# Tuning a nanobody against a bacterial thioesterase-like protein

The target is a bacterial fluoroacetyl-CoA-specific thioesterase-like domain-containing protein.

Target sequence: MKTESLMPGLTRTQTYETGERMRATQLQSDVFSTPAMIGLMEGTCVRLTEPFLDENEQTVGIHVDVYHTAATKIGQSVTITAELLEVKGNKIRYAVTAKNDSGTQIGHGTHWRAVINTKKFSKE

Starting nanobody, numbered sequentially along the chain: EVQLVESGGRLVRTGGSLRLSCAASGFTVSDYVMGWFRQAPGKEREVVAAIQPISGSTWHADFVKGRFTISRDNAKNTVYLQMNSLKPEDTAVYYCAAARDGLYWRRPEGYDYWGQGTQVTVSS

Here is the predicted structure of the unmutated complex.
Amino acid sequence: MKTESLMPGLTRTQTYETGERMRATQLQSDVFSTPAMIGLMEGTCVRLTEPFLDENEQTVGIHVDVYHTAATKIGQSVTITAELLEVKGNKIRYAVTAKNDSGTQIGHGTHWRAVINTKKFSKE
Amino acid sequence: EVQLVESGGRLVRTGGSLRLSCAASGFTVSDYVMGWFRQAPGKEREVVAAIQPISGSTWHADFVKGRFTISRDNAKNTVYLQMNSLKPEDTAVYYCAAARDGLYWRRPEGYDYWGQGTQVTVSS
Repeated sequence: MKTESLMPGLTRTQTYETGERMRATQLQSDVFSTPAMIGLMEGTCVRLTEPFLDENEQTVGIHVDVYHTAATKIGQSVTITAELLEVKGNKIRYAVTAKNDSGTQIGHGTHWRAVINTKKFSKE
Repeated sequence: EVQLVESGGRLVRTGGSLRLSCAASGFTVSDYVMGWFRQAPGKEREVVAAIQPISGSTWHADFVKGRFTISRDNAKNTVYLQMNSLKPEDTAVYYCAAARDGLYWRRPEGYDYWGQGTQVTVSS
């Protein structure tokens, strides 16, 4: 973990097209699901910090605290922004937002990830 | 289509105050890292202050800490630099800049869009 480079204020923005696998199945509609939004937020956090990890390191999610505040029709794009808020030992806290094609903010919150050594964590 | 327009630069006496404005179009300022830079004659462009997209957390260079304050008005899509206790050393062209990905927001190379600059001159 490159601790001098992993600092508050790092940001990454990523736009994703929504598709059928992201639909809220319990609603019997073409609405973008909360679990899919969380997955895109998590993926954006992963991509934000990946350049600053060592070769044998990756992050794993340990906490999600987000609100899904507006509906988005499947087929629209969603833009996720992630911002690094703090680093505490091997743990990283992020702020996340999501906006749809209309510019409406559809989600926001925080996410914690832990940096792990892939040789130690995945050893069999 | 992206445009940043600085205004408010002028001649002011030592100890005086000045507020710079940066009006943005073509993007939303709260989606970007917004920064103020300055360039004095014969010197390299240097970061003065920055404001983060989600948290709105601000950062100020040590040489202006306590004297300058960056702020953002999302309704007007405008970023400000309040400059107090001005010194002759603050004489420079001041630039507003925006970065979609704030991985290197302390460096000019980390910014995607730049204004044309506004001249601040501090007389003794």

Every structure and outcome here comes from computational prediction, and nothing has been measured.

## CDR3 and the target's first strand

The first variant combines L103Y and W105Y in CDR3 and is predicted to be very harmful. In the starting nanobody, Leu103 rests against target Phe52, while Trp105 grazes target Pro8, Gly9 and Leu10. The variant cannot be placed reliably on the target, so there are no new contacts to explain the loss.

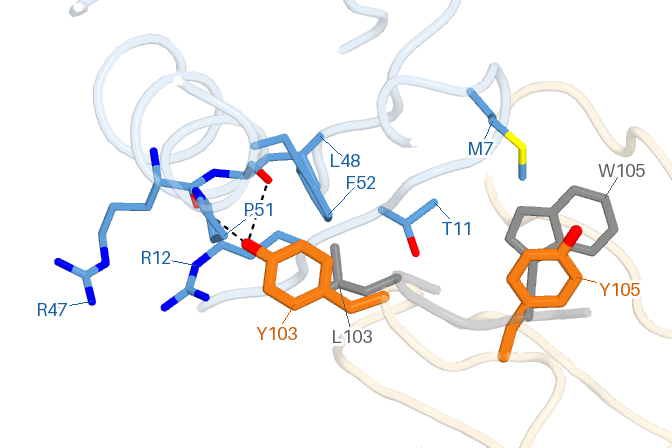
L103Y and W105Y, with old side chains in gray, new ones in orange, and target residues including Met7, Arg12 and Phe52 in blue. These views use one predicted model apiece and draw its polar contacts as dashes; a bond that most other predictions lack is treated as absent in the text.

Pairing W105Y with D101E is predicted to be harmful. The binder's Asp101 lies against target Arg12 and hydrogen-bonds to the backbone of target Thr13. Glutamate's extra length might spoil that fit, but the modelled pose is too uncertain to tell.

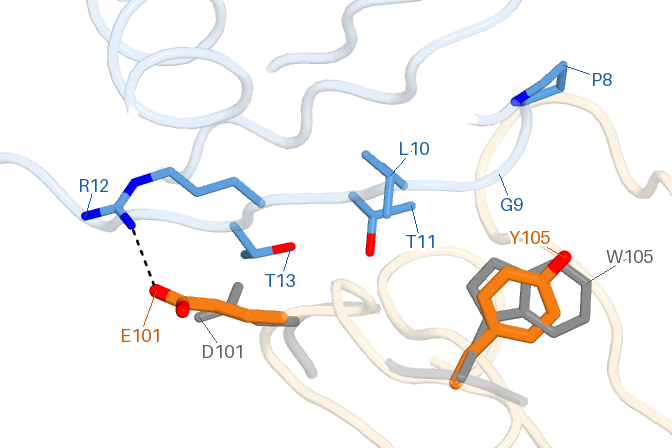
D101E and W105Y beside target residues Pro8 through Thr13.

## CDR2 and CDR3 around target Gly9 and Phe52

Q52Y in CDR2, together with L103Y, is predicted to be very helpful. The binder's Gln52 touches target Gly9 and Glu83, whereas Tyr52 lies against Pro8 and Gly9 and hydrogen-bonds to the Pro8 backbone. Tyr103 keeps leucine's contact with target Phe52, reaches Leu48 on a target helix and hydrogen-bonds to target Arg12.

Tyrosine may suit these sites because it offers both a ring for packing and a polar tip, though neither change is tested alone. The gain comes despite lost contacts from binder Val33 and Ile54 to target Thr11 and Ala82, respectively, and a lost hydrogen bond from binder Gly102 to Thr11. This variant becomes the parent sequence.

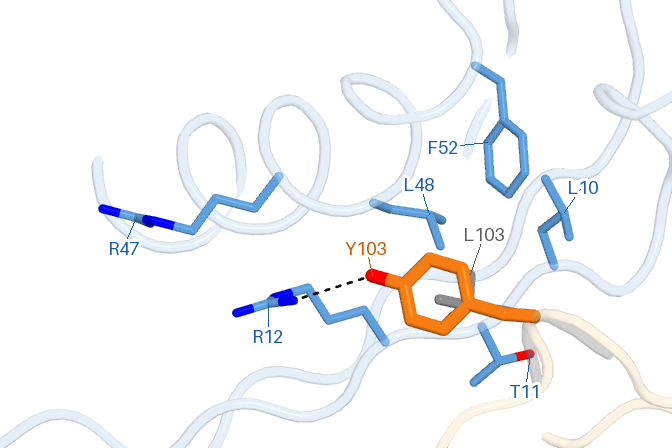
L103Y among target Arg12, Arg47, Leu48 and Phe52.

For Y103E with W105Y, the predicted effect is harmful. Glu103 still touches target Phe52 but gives up Leu48 and the hydrogen bond to Arg12. Tyr105 replaces tryptophan's glancing contacts with packing against target Met7 and Gly9 and a bond to the Pro8 backbone. Those gains may be too small to offset losing the ring at 103.

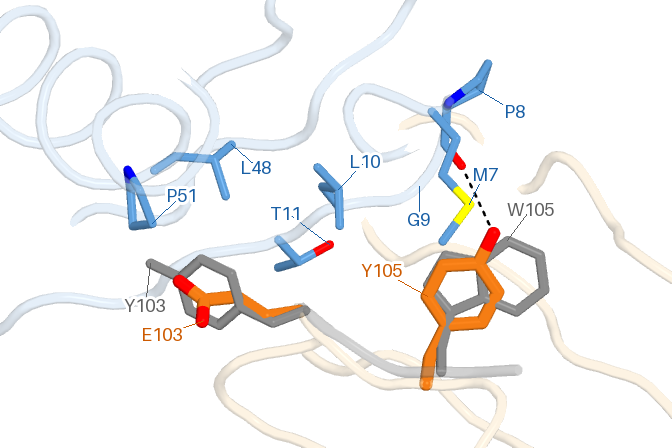
Y103E and W105Y near target Met7, Pro8, Gly9 and Leu48.

Two leucines in CDR2, Y52L and P53L, are predicted to do great harm. In the parent sequence, Tyr52 bonds to the target's Pro8 backbone and Pro53 sits against target Thr11. Leucine offers neither the hydroxyl nor proline's rigidity, which may be why no dependable pose emerges.

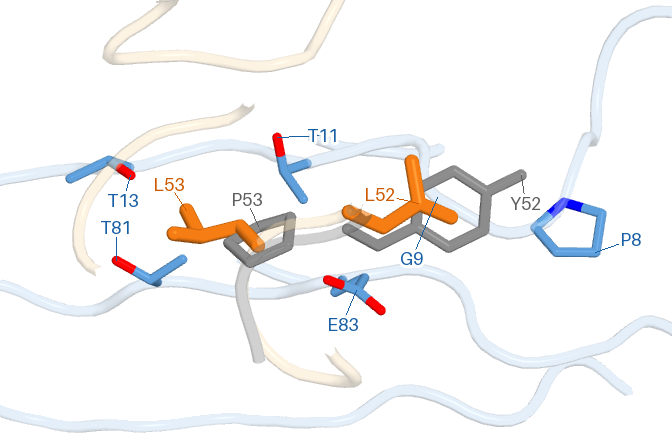
Y52L and P53L near target Pro8, Gly9 and Thr11.

G102D with the reversion Y103L is predicted to be very harmful. The binder's Gly102 makes a backbone-to-backbone hydrogen bond with target Thr11, where an added side chain could crowd the strand. Leucine also lacks the hydroxyl that reaches target Arg12. With the variant's placement unresolved, both explanations are tentative.

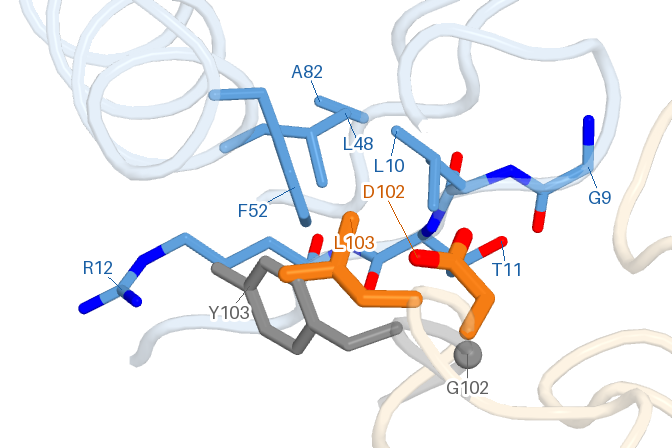
G102D and Y103L laid onto the parent sequence's pose, near target Thr11, Arg12 and Phe52.

## CDR2 and the strands around target Glu83

The next variant carries I54L and S55T, and the prediction is strongly harmful. The binder's Ile54 nestles against Thr81, Glu83, Ala95, Val96 and Thr97 on the target's strands. Its backbone hydrogen-bonds to Glu83, as do the backbone and side chain of binder Ser55. Even these conservative changes leave no convincing pose, suggesting that exact shape matters here.

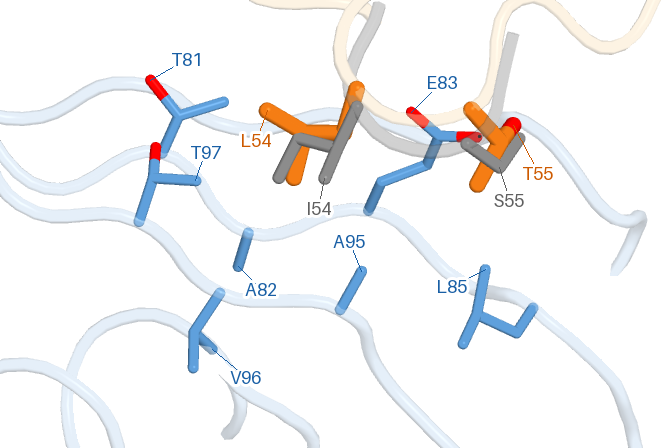
I54L and S55T against target Thr81, Glu83, Ala95 and Thr97.

Y52W plus S55I is predicted to be very harmful too. Both binder positions grow and lose a hydroxyl, putting the hydrogen bonds to target Pro8 and Glu83 at risk. Where the new side chains would sit is unclear.

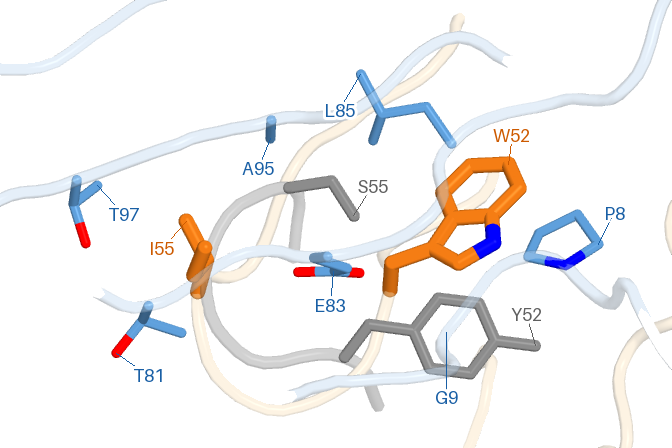
Y52W and S55I near target Pro8, Gly9 and Glu83.

Combining I54K with the CDR3 change R100H has a very harmful predicted effect. Lysine brings a charge to the patch that binder Ile54 covers, and histidine shortens a side chain that leans on target Thr13. Either could matter, and no trustworthy complex is available to separate them.

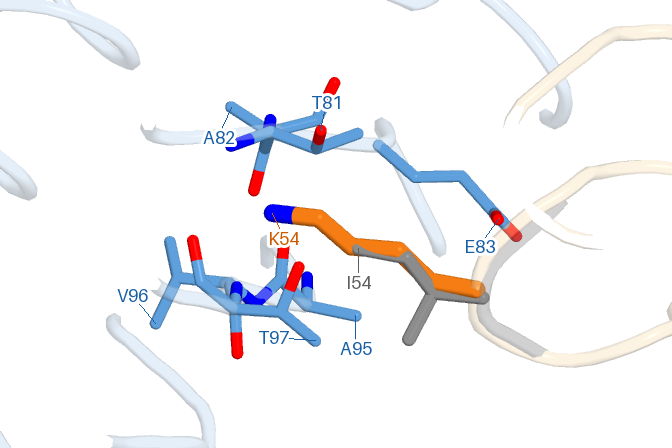
I54K laid onto the parent sequence's pose, beside target Thr81, Glu83 and Val96.

V33N in CDR1 and P53I in CDR2 are together predicted to be very harmful. Asn33, like valine, only skims target Gly9 and Thr11. Ile53 keeps the contact with target Thr11 and adds Thr81, while binder Ile54 regains target Ala82. The contacts do not explain this result, although losing proline might loosen the loop.

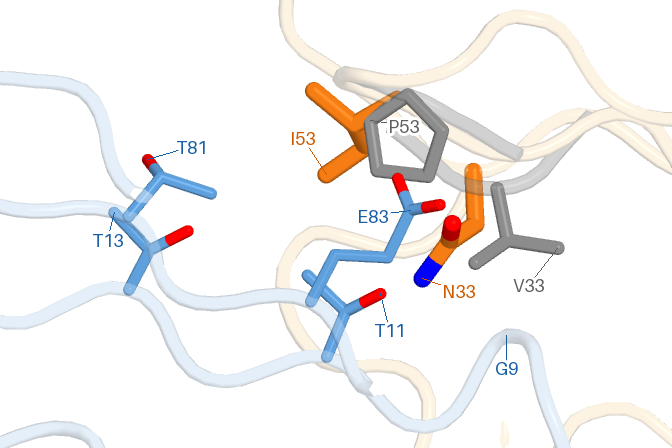
V33N and P53I near target Gly9, Thr11 and Thr81.

## Along the target from Met7 to Thr13

R100H with R106S, both in CDR3, is predicted to be harmful. His100 touches target Thr13 as arginine does, but Ser106 loses Arg106's packing against target Met7 and finds no lasting partner. Serine may simply be too short, though the histidine could share the blame.

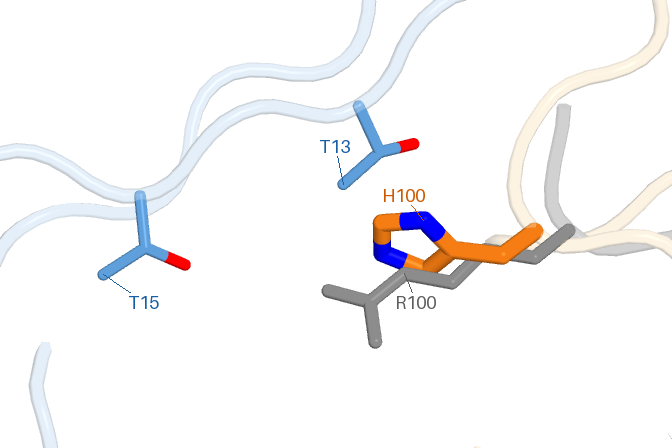
R100H beside target Thr13 and Thr15.

With R100Q and W105K, the variant comes out as very harmful in the prediction. The changes remove a positive charge beside target Thr13 and add one where tryptophan brushes target Met7 through Leu10. The nanobody finds no clear position, leaving the cause open.

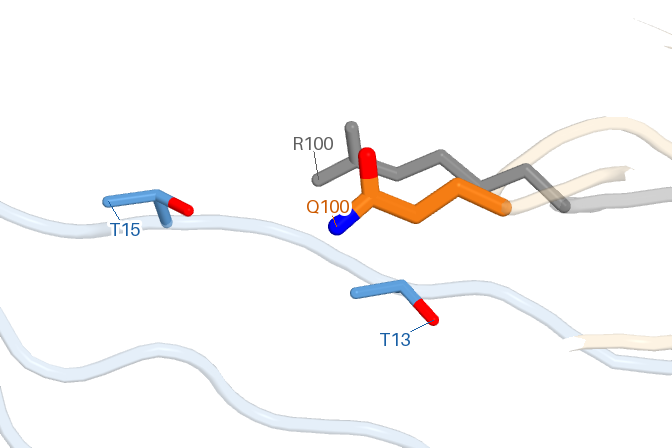
R100Q beside target Thr13 and Thr15.

D31Q in CDR1, joined by W105Q, is predicted to be very harmful. The binder's Asp31 forms a salt bridge with target Lys99. Neutral Gln31 still touches that lysine and gains a backbone hydrogen bond to target Thr13, while Gln105 only grazes target Gly9 and Leu10. Elsewhere, binder Tyr52 lets go of target Pro8, and binder Arg100 of target Thr13. The missing charge pair plausibly contributes to the loss.

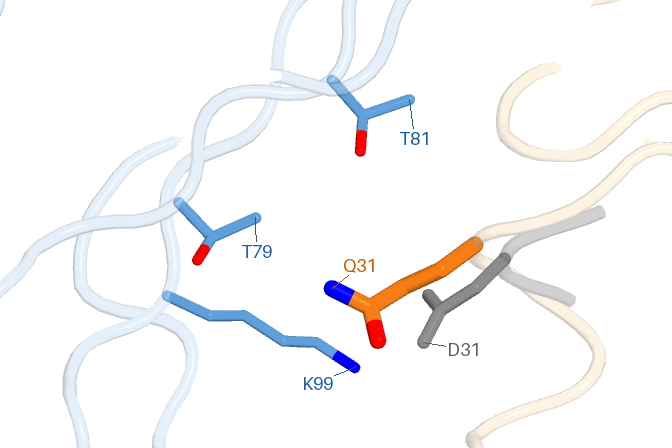
D31Q with target Thr79, Thr81 and Lys99.

For P53A and D101S, the prediction is again strongly harmful. Alanine could relax CDR2 beside target Thr11, and serine may fall short of the target Thr13 backbone that aspartate reaches. The modelled complex is too doubtful to confirm either idea.

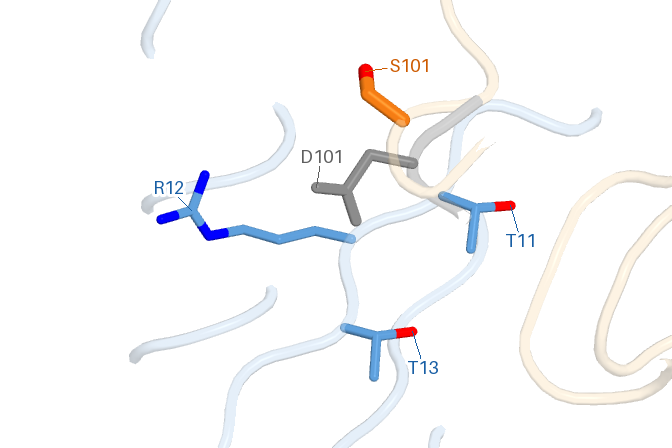
D101S beside target Thr11, Arg12 and Thr13.

Replacing both acquired tyrosines, through Y52R and Y103H, is predicted to be very harmful. Arginine puts a flexible, charged chain where a ring meets target Pro8 and Gly9. Histidine may be too small to span target Arg12, Leu48 and Phe52, though no reliable arrangement shows this.

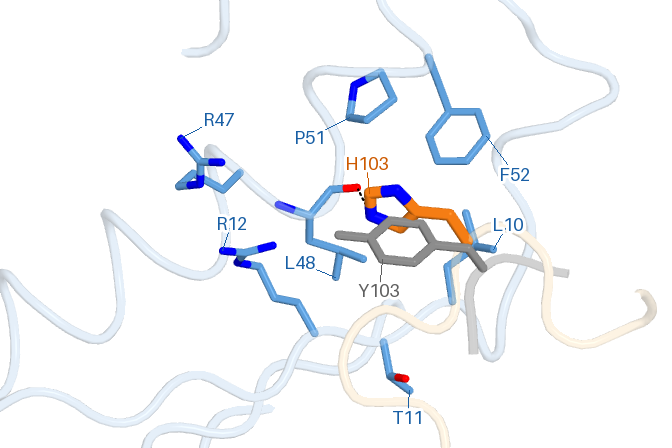
Y103H among target Arg12, Leu48 and Phe52.

I54H with Y103A is likewise predicted to be very harmful. Histidine sets a polar ring where isoleucine fits the target's strands, and alanine removes the ring that meets target Leu48 and Phe52. Disturbing both patches could explain why the binder's placement becomes uncertain.

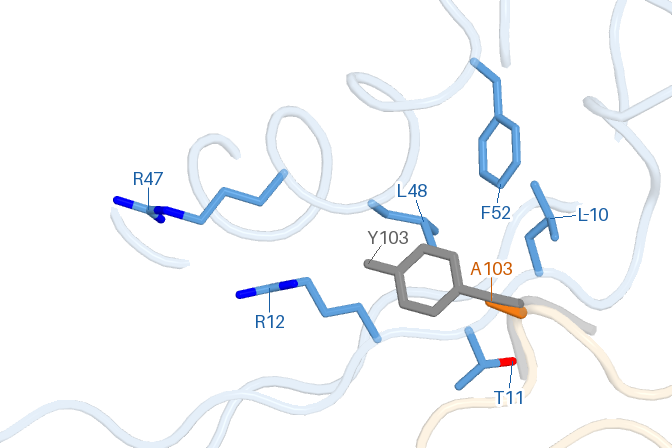
Y103A laid onto the parent sequence's pose, near target Arg12, Leu48 and Phe52.

P53K and R100N make a pair predicted to be strongly harmful. The binder swaps a rigid ring for a flexible, charged chain beside target Thr11, and loses reach beside target Thr13. No settled pose reveals which matters more.

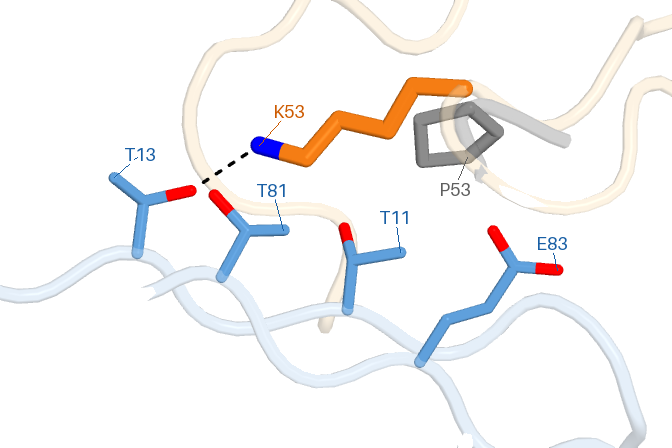
P53K near target Thr11, Thr13, Thr81 and Glu83.

D101Q with W105N, both in CDR3, is predicted to be very helpful. Gln101 keeps aspartate's hydrogen bond to the target's Thr13 backbone and also packs against that residue. Asn105 trades tryptophan's loose contacts for a hydrogen bond to the target's Gly9 backbone, although binder Tyr52 loses its bond and packing with target Pro8.

Amides are good partners for a strand's exposed backbone, but length probably matters too, since Gln105 makes no such bond in its earlier variant. Neither change can be credited alone, and both are carried forward.

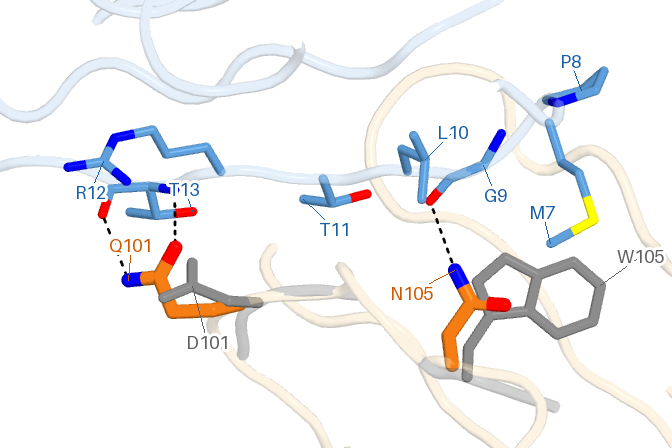
D101Q and W105N along target residues Met7 through Thr13.

## The whole interface

The best design carries Q52Y, D101Q, L103Y and W105N, and is predicted to be a large improvement on the start, with a confidently modelled interface.

Final sequence: EVQLVESGGRLVRTGGSLRLSCAASGFTVSDYVMGWFRQAPGKEREVVAAIYPISGSTWHADFVKGRFTISRDNAKNTVYLQMNSLKPEDTAVYYCAAARQGYYNRRPEGYDYWGQGTQVTVSS

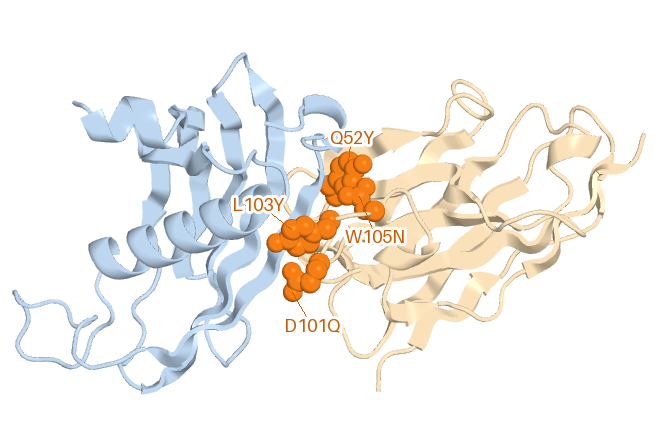
The final complex, with the target in pale blue, the binder in pale orange, and the side chains changed by Q52Y, D101Q, L103Y and W105N as orange spheres.

The predictions favor a binder that hydrogen-bonds along the backbone of the target's first strand. Binder Asn105 meets target Gly9, Gly102 meets Thr11, and Gln101 meets Thr13, which suggests a need for neutral amides of suitable length around a glycine. Position 103 appears to want a ring with a polar tip: in the final design, Tyr103 packs against target Arg12, Leu48 and Phe52, and bonds to Arg12 and the Arg47 backbone.

In CDR2, the favored set is aromatic Tyr52 on target Gly9, rigid Pro53 on target Thr11, branched, nonpolar Ile54 across the neighboring strands, and small, polar Ser55 at target Glu83. At the edges, acidic Asp31 pairs with target Lys99, while the long Arg100 and Arg106 rest on target Thr13 and Met7.

The predictions disfavor variants that reshape binder positions 53 to 55, add a side chain at 102, replace either acquired tyrosine, neutralize Asp31 or shorten those arginines. Because every change comes in a pair, these preferences are firmer for the combinations than for any single residue.